The target is a phage tail assembly protein from Campylobacter.

Target sequence: MKEKIIKLENGEELTMKVPTVRVLKNAKNRSDKDMEQTIYMIATLTNKQESEIEELDIKDFKALQDGIKDFLVEAGFLESDK

Starting nanobody, numbered sequentially along the chain: QVQLQESGGGSVQAGGSLKLSCAASGRTSSNYVMGWFRQAPGQDREFVATITRSGRTHYADSVKGRFTISRDNAKNTGYLQMNSLKPEDTAVYYCAAVFRSRSNAAVIDFYWGQGTQVTVSS

The two are predicted to dock like this:
């Protein structure tokens, strides 16, 4: 799956692209802090500014973070959750 | 941190077979995904295959049906059986261990071996 739609609490739908190895590498180069890497990845994969991601409430941020996790599972880089 | 050491590379004629091994040491008690990537001269490093601790596999389309990834969790060792080798499989093959961040499931860390050369002559 190359893209997915993630629906926010207010009904807005964001299109998230599948992460590439380059995006993962660039996130590591931006920061050694997991939160900052996640913000960079979400912004890059949804074509948003990092400041827009920083303004999301926690539930919406988690939905986008879970979107990245699901892509990594589908690509074979993580175990599935139960 | 984890250290990875590949072995089993070499030269073989087209149609031949090779089996690569990857021994992991250090921080191996955590759940990690083991994988193989390859890099030909002038190319980016290319995904080949992964295997999770539970045994779920994923392959690049270019190697499906010809390559088989496996692992022995007790020995912290992974394997790549490469059959029906073609000249285009010539590359340095890198083992990878992929760890999930303890605090964030969307963050993964790759650890790489030093690589082993595979050369397939026509």
């Amino acid at each position: 799956m190359k893209e997915k739609i993630i629906k926010l609490e207010n009904g807005e739908e964001l299109t998230m692209k599948v992460p590439t190895v380059r995006v993962l590498k660039n996130a590591k180069n931006r920061s050694d802090k997991d939160m900052e890497q996640t913000i960079y990845m979400i912004a890059t994969l949804t074509n948003k500014q990092e400041s827009e991601i920083e303004e999301l409430d926690i539930k919406d941020f988690k939905a986008l973070q879970d979107g990245i996790k699901d892509f990594l599972v589908e690509a074979g880089f993580l175990e599935s959750d139960k | 941190q984890v250290q990875l050491q590949e072995s089993g590379g070499g030269s073989v004629q087209a149609g031949g077979s090779l089996k690569l091994s990857c021994a992991a040491s250090g921080r191996t008690s955590s759940n990690y995904v083991m994988g193989w990537f390859r890099q030909a001269p002038g190319q980016d490093r290319e995904f080949v295959a992964t295997i999770t601790r539970s045994g779920r596999t994923h392959y690049a389309d270019s190697v499906k049906g010809r390559f088989t990834i496996s692992r022995d969790n007790a020995k912290n060792t992974g394997y790549l059986q490469m059959n029906s080798l073609k000249p285009e499989d010539t590359a340095v093959y890198y083992c990878a261990a992929v760890f999930r961040s303890r605090s964030n499931a969307a963050v993964i860390d790759f650890y790489w071996g030093q690589g082993t050369q595979v050369t397939v002559s026509s």

All structures here are computed, and each verdict on binding is a prediction drawn from the modeled interface rather than a measurement.

## Variant 1: V33F, R56S, I108V

The starting nanobody is the first template. Its V33 (CDR1) rests on target F77 and L78, and R56 (CDR2) hydrogen bonds to the backbone of target V73 and L78. I108 (CDR3) packs against target L24, L72, F77 and L78, while its backbone bonds to target K28.

Bottom line on this trio: poorer predicted binding. No reliable pose emerges, so there are no new contacts to inspect. Crowding at 33, lost hydrogen bonds at 56 or thinner packing at 108 could each contribute.

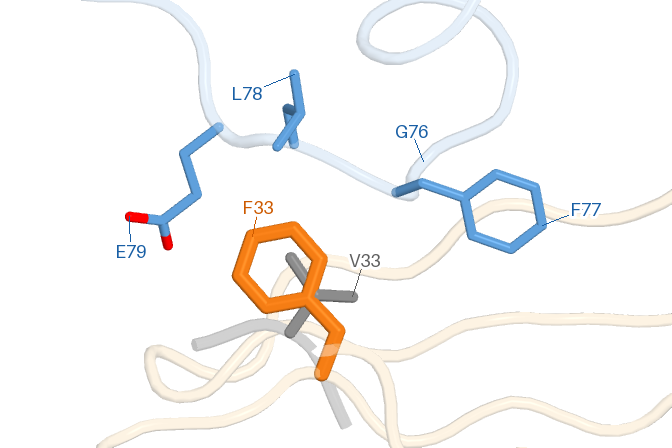
V33F near target G76, F77, L78 and E79, with the old side chain in gray, the new one in orange and target residues in blue. Dashes in these pictures mark polar contacts in a single prediction; the text follows the consensus of the predictions, so the two can differ.

## Variant 2: T50I, I108T

T50 in CDR2 lies against target G76 and F77 and hydrogen bonds to the G76 backbone. I108 sits in the target's hydrophobic patch of L24, L72, F77 and L78.

This variant is predicted to bind less strongly, and its placement is uncertain. Both swaps plausibly mismatch their surroundings: isoleucine removes a hydroxyl beside a backbone partner, and threonine brings one into a greasy site.

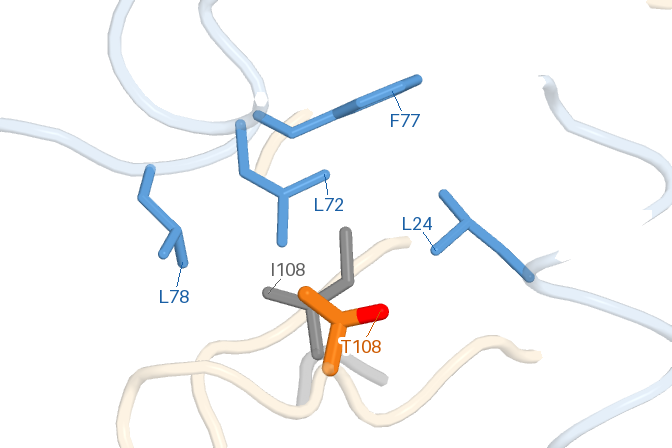
I108T among target L24, L72, F77 and L78.

## Variant 3: N104G, A105E, A106V

These three are neighbors in CDR3. N104 touches target D34 and hydrogen bonds to T38 and Q65. A105 contacts target K69, and A106 contacts target Q65 and I68.

In this binder, the combination is predicted to leave binding about the same, so the template stays. G104 bonds to target D34 through its backbone, E105 forms a salt bridge with K69, and V106 extends its packing to T38 and K69. These gains may simply offset the lost asparagine bonds.

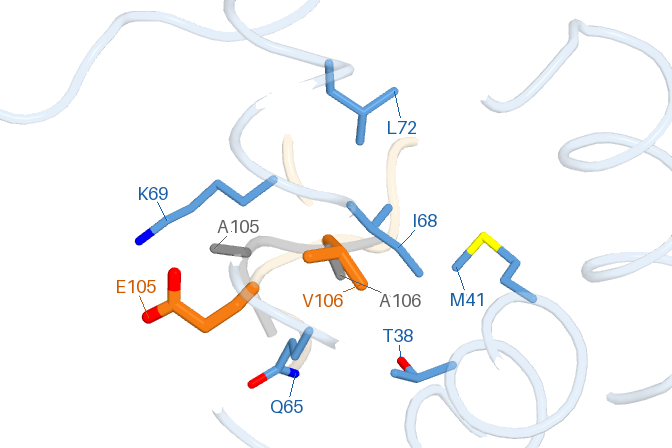
A106V and A105E beside target T38, M41, Q65, I68, K69 and L72.

## Variant 4: R53F, N104G

R53 in CDR2 only grazes target E79, while N104 engages target D34, T38 and Q65.

Bottom line on the pair: predicted binding essentially unaffected. The backbone of F53 bonds to target E79, and G104 has no lasting contact. Binder R100 gains a bond to the target's E79 backbone and S103 settles against D34, but V107 leaves D34 and I108 loses its K28 bond. It looks like an even trade, and neither mutation is kept.

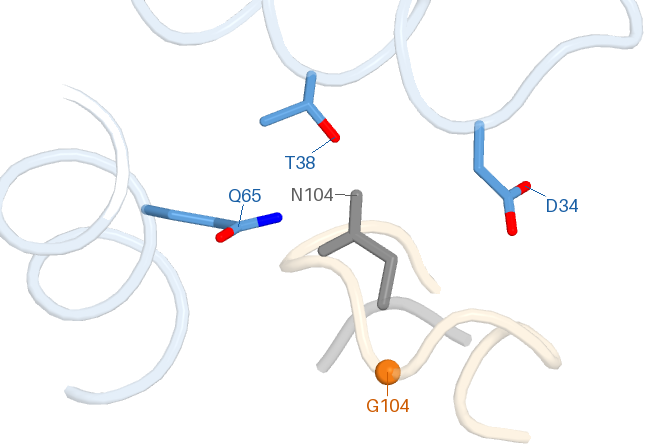
N104G near target D34, T38 and Q65.

## Variant 5: V33W, R100K

V33 leans on target F77 and L78, and R100 in CDR3 also rests on L78.

The V33W/R100K variant is expected to bind less strongly, with no dependable pose. Lysine keeps the charge, which makes the bulky tryptophan the more obvious suspect. That would fit the earlier variant containing V33F, though neither aromatic is tested alone.

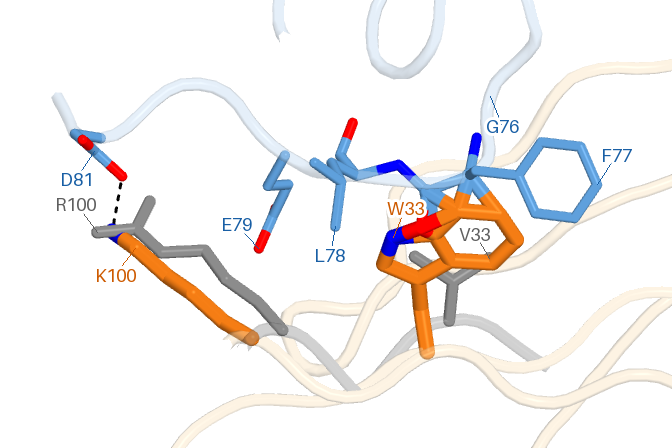
V33W and R100K around target G76, F77, L78, E79 and D81.

## Variant 6: T50S, N104P, V107F

T50 bonds to the backbone of target G76 and packs on G76 and F77. N104 bonds to target T38 and Q65, and V107 in CDR3 lies against target D34 and Q37.

In this binder, the three mutations are expected to reduce binding, and the complex cannot be modeled with confidence. Serine keeps the hydroxyl but drops a methyl, proline restricts the loop, and phenylalanine needs more room than valine. Any of these could be responsible.

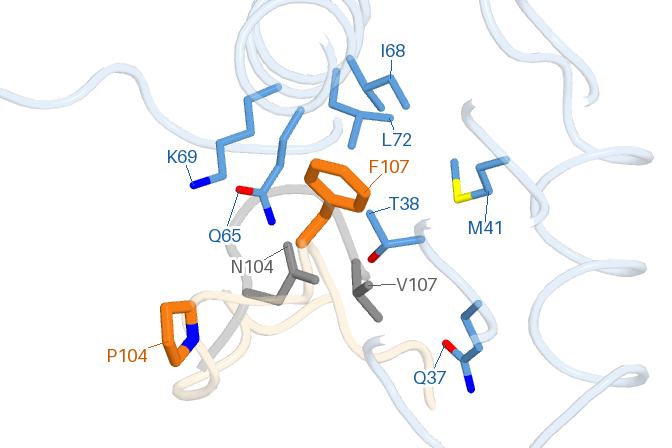
V107F and N104P with target Q37, T38, M41, Q65, I68, K69 and L72.

## Variant 7: S101A, F110L

Within CDR3, S101 hydrogen bonds to target D34, and F110 packs against target L24 and F77.

Bottom line on S101A with F110L: poorer computed binding, without a convincing pose. Alanine cannot supply the hydroxyl bond, and leucine lacks the broad aromatic face. Both losses are plausible causes.

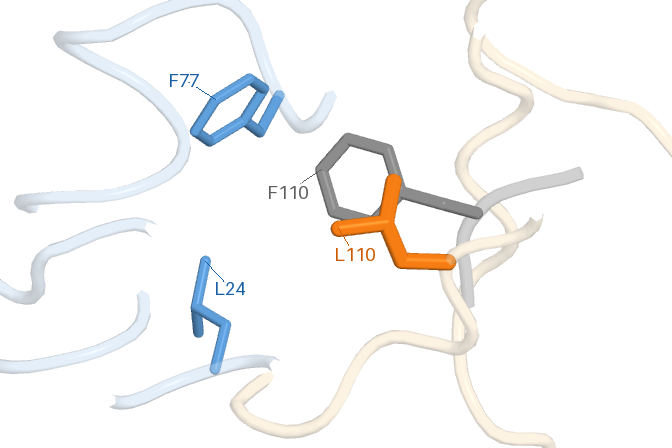
F110L next to target L24 and F77.

## Variant 8: D109Y

D109 in CDR3 forms a salt bridge with target K28.

The D109Y variant is predicted to bind about as strongly as the template, which stays in place. Y109 hydrogen bonds to target D34 instead, and binder I108 loses its backbone bond to K28. The salt bridge seems replaceable, perhaps because the new bond compensates.

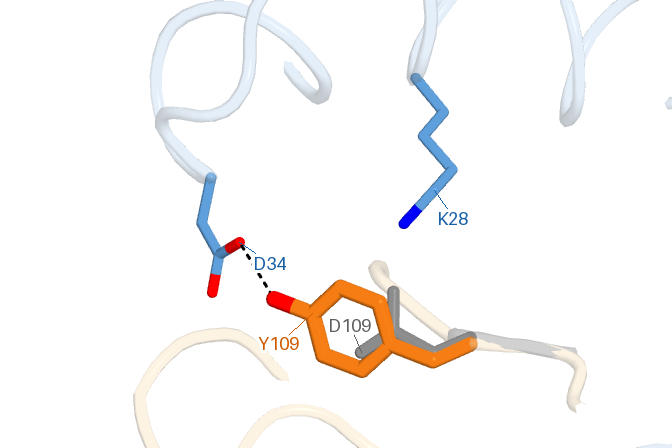
D109Y with target K28 and D34.

## Variant 9: R100Y, A105W, A106V

R100 touches target L78, A105 touches target K69, and A106 sits on target Q65 and I68.

In this binder, the set is predicted to reduce binding, and no trustworthy arrangement turns up. Since A106V was tolerated in variant 3, the two new aromatic rings are likelier causes, possibly by crowding CDR3.

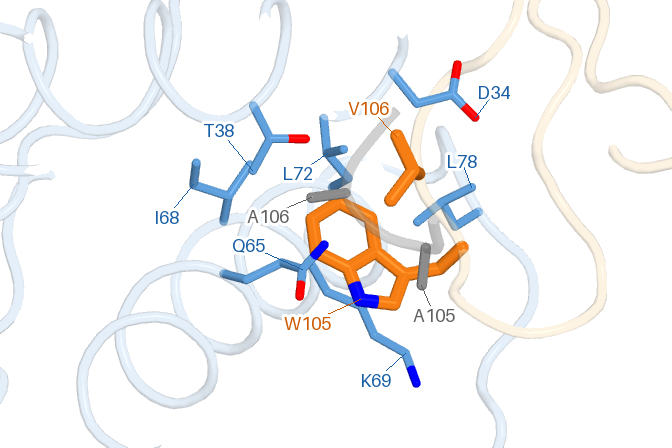
A105W and A106V near target D34, T38, Q65, I68, K69, L72 and L78.

## Variant 10: R53W, V98I, A106V

R53 makes only glancing contact with target E79, as does V98 (CDR3) with target F77. A106 rests on target Q65 and I68.

Bottom line on these three: predicted binding about unchanged, so none is kept. W53 remains marginal, I98 packs onto target F77, and V106 adds target T38, M41 and K69. However, binder V33 loses F77 and I108 loses its K28 bond, which may cancel the extra packing.

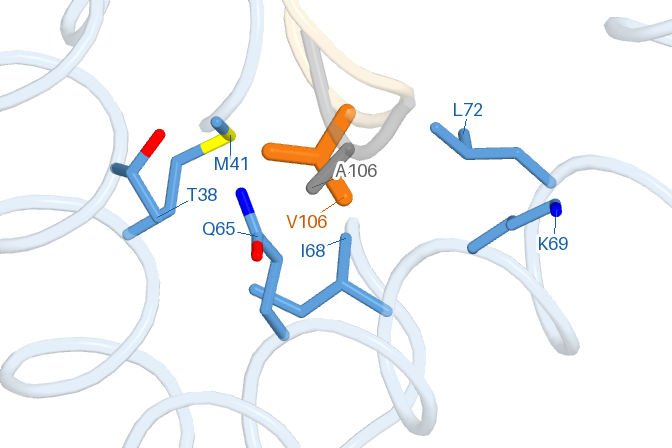
A106V among target T38, M41, Q65, I68, K69 and L72.

## Variant 11: N104H, A106D

N104 contacts target D34, T38 and Q65, and A106 packs on target Q65 and I68.

This variant is predicted to bind less strongly, and its docking is unresolved. Aspartate would put a charge against the hydrophobic I68, where alanine and valine both fit. That is a reasonable explanation, although the histidine may also contribute.

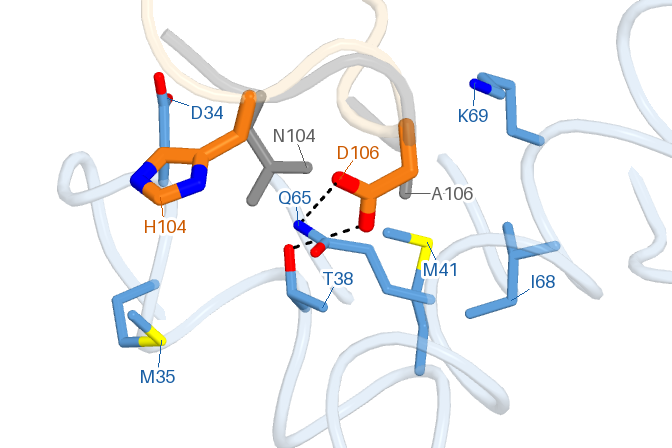
A106D and N104H near target D34, M35, T38, M41, Q65, I68 and K69.

## Variant 12: A105L, A106V

The two alanines touch helical target residues: K69 for A105, and Q65 and I68 for A106.

In this binder, A105L with A106V is predicted to boost binding, and the variant becomes the template. L105 packs on target D34, M35 and Q65. V106 covers target Q65, I68 and K69 and bonds to Q65 through its backbone.

The loop appears to shift: binder S103 now packs on D34, N104 gives up its earlier contacts, and R100 approaches the like-charged target K69. Better nonpolar packing presumably outweighs those costs. A106V brought no gain with other partners, so the benefit may need this pairing.

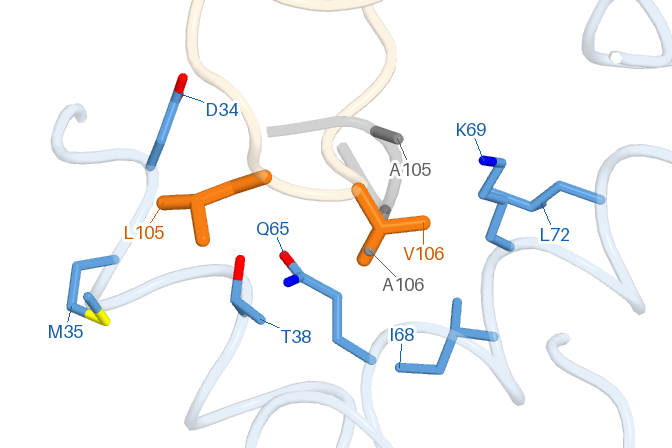
A106V and A105L against target D34, M35, T38, Q65, I68, K69 and L72.

## Variant 13: S101G, D109E

On the new template, S101 still bonds to target D34, and D109 still pairs with target K28.

Bottom line on S101G with D109E: poorer predicted binding. E109 keeps the salt bridge, whereas G101 makes no stable contact. Losing the serine's bond is the likelier cause, consistent with variant 7, though glycine could also loosen the loop.

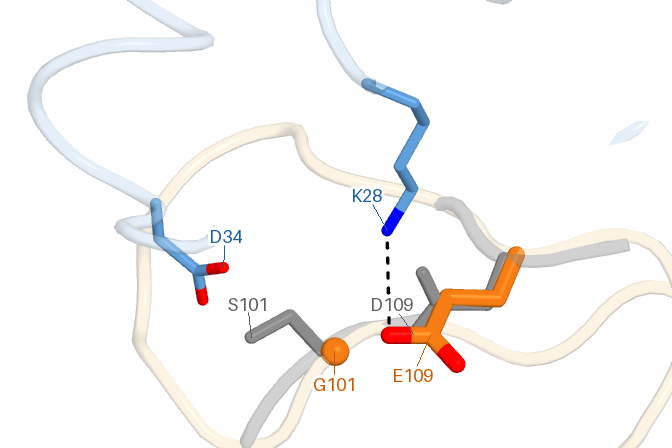
D109E and S101G with target K28 and D34.

## Variant 14: D109Y

This mutation again replaces the salt-bridge partner of target K28, now with L105 and V106 present in the binder.

The D109Y variant is expected to bind far more strongly, and it takes over as template. Y109 hydrogen bonds to target D34, while binder S103 stops packing there. The same new bond appeared in variant 8 without a gain, so it cannot explain the jump alone. The I108 bond to K28 is not lost this time, and the remodeled loop may seat tyrosine better.

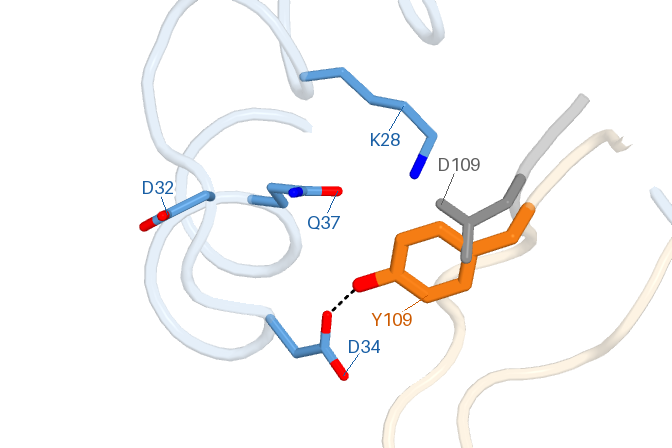
D109Y near target K28, D32, D34 and Q37.

## Variant 15: R53F, V98I, N104G

In this template, R53 bonds to target E79 through its backbone. V98 just brushes target F77, and N104 hardly reaches target Q65.

In this binder, the trio is expected to boost binding, and all three mutations join the template. F53 keeps the backbone bond and G104 remains peripheral. Binder I98 and I108 both gain packing on target F77, and S103 regains it on D34. Tighter enclosure of F77 is a plausible reason, but no mutation is isolated, and each appeared earlier in a neutral combination.

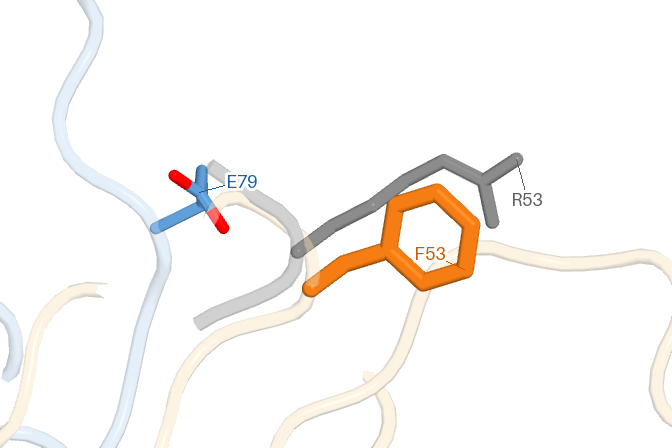
R53F beside target E79.

## Variant 16: I98T

I98 packs directly on the ring of target F77.

Bottom line on I98T: far poorer predicted binding, with no credible pose. This single mutation shows how sensitive the position is. Valine, which is about threonine's size, worked in earlier templates, so the likely problem is a polar hydroxyl in a hydrophobic site, on top of the lost packing.

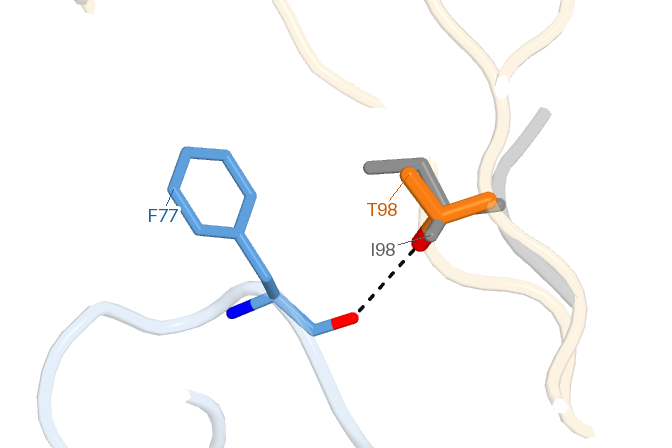
I98T next to target F77.

## Variant 17: R56L, H58Y, V107Y

R56 by now only skims target S80. H58 in CDR2 lies on target A75 and G76, and V107 on target D34 and Q37.

This variant is predicted to bind far less strongly, and the modeling yields no settled complex. As in variant 6, an aromatic ring replaces V107, which suggests limited room there. The CDR2 mutations could share the blame.

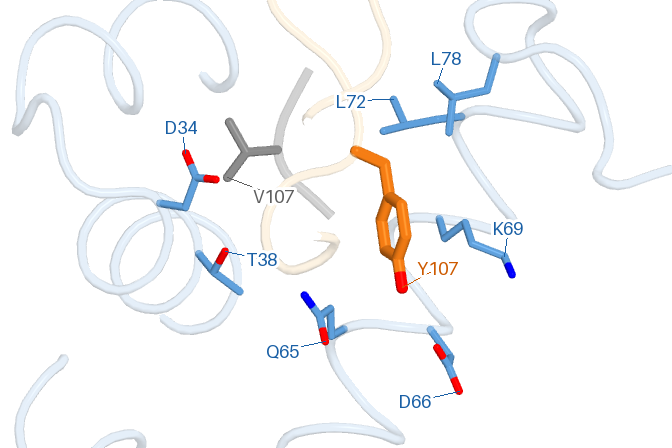
V107Y near target D34, T38, Q65, D66, K69, L72 and L78.

## Variant 18: V33L, S54Q, H58Y

V33 packs on target F77 and L78, and H58 on target A75 and G76. S54 in CDR2 hydrogen bonds to target E79 through both its side chain and its backbone.

In this binder, these mutations are predicted to reduce binding. L33 keeps its partners, and Y58 trades A75 for a bond to the target's V73 backbone. Q54 merely touches E79, and binder I108 loses target L72. The missing E79 bonds and weaker hydrophobic packing are the likely costs.

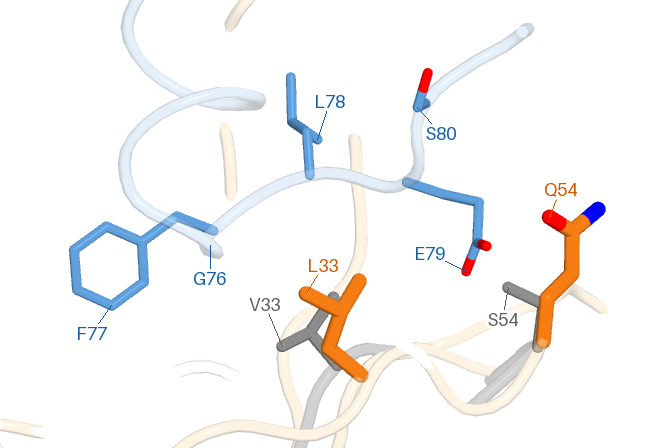
V33L and S54Q along target G76, F77, L78, E79 and S80.

## What this target wants

The best design is variant 15, carrying R53F, V98I, N104G, A105L, A106V and D109Y. It is predicted to bind far better than the starting nanobody, with moderate confidence in the modeled interface.

Final sequence: QVQLQESGGGSVQAGGSLKLSCAASGRTSSNYVMGWFRQAPGQDREFVATITFSGRTHYADSVKGRFTISRDNAKNTGYLQMNSLKPEDTAVYYCAAIFRSRSGLVVIYFYWGQGTQVTVSS

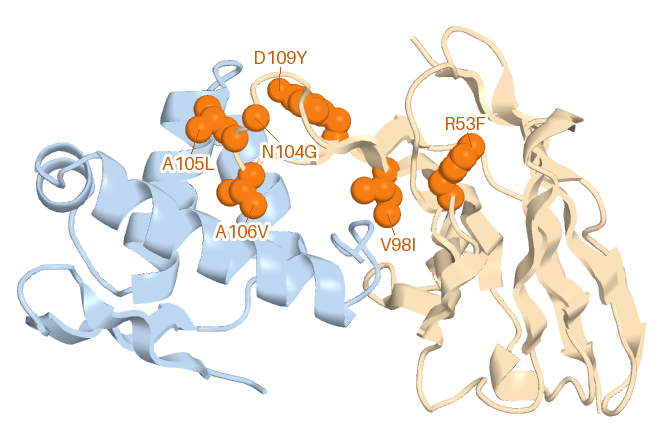
The whole final complex, with the target in pale blue, the binder in pale orange and side chains that differ from the start as orange spheres.

Above all, the predictions favor a hydrophobic pocket around the target's loop residue F77. Binder V33, I98, I108 and F110 line it, along with T50 and framework F37 and F47, while I108 also reaches target L72 and L78. Position 98 has the most direct evidence of needing a nonpolar side chain.

Around that pocket, they favor hydroxyl groups facing the target's acidic residues: binder T52 and S54 for E79, and S101, S103 and Y109 for D34. On the target helices, medium aliphatic residues fit best, with binder L105 against D34 and M35, V106 against Q65, I68 and K69, and V107 against D34 and Q37. The salt bridge to target K28 is dispensable, but tyrosine at 109 pays off only on the template carrying L105 and V106.

The predictions disfavor threonine at binder position 98. More tentatively, since these changes come only in combinations, they argue against aromatics at 33, 100, 105 or 107, aspartate at 106, shrinking I108 or F110, and replacing T50, S54 or S101.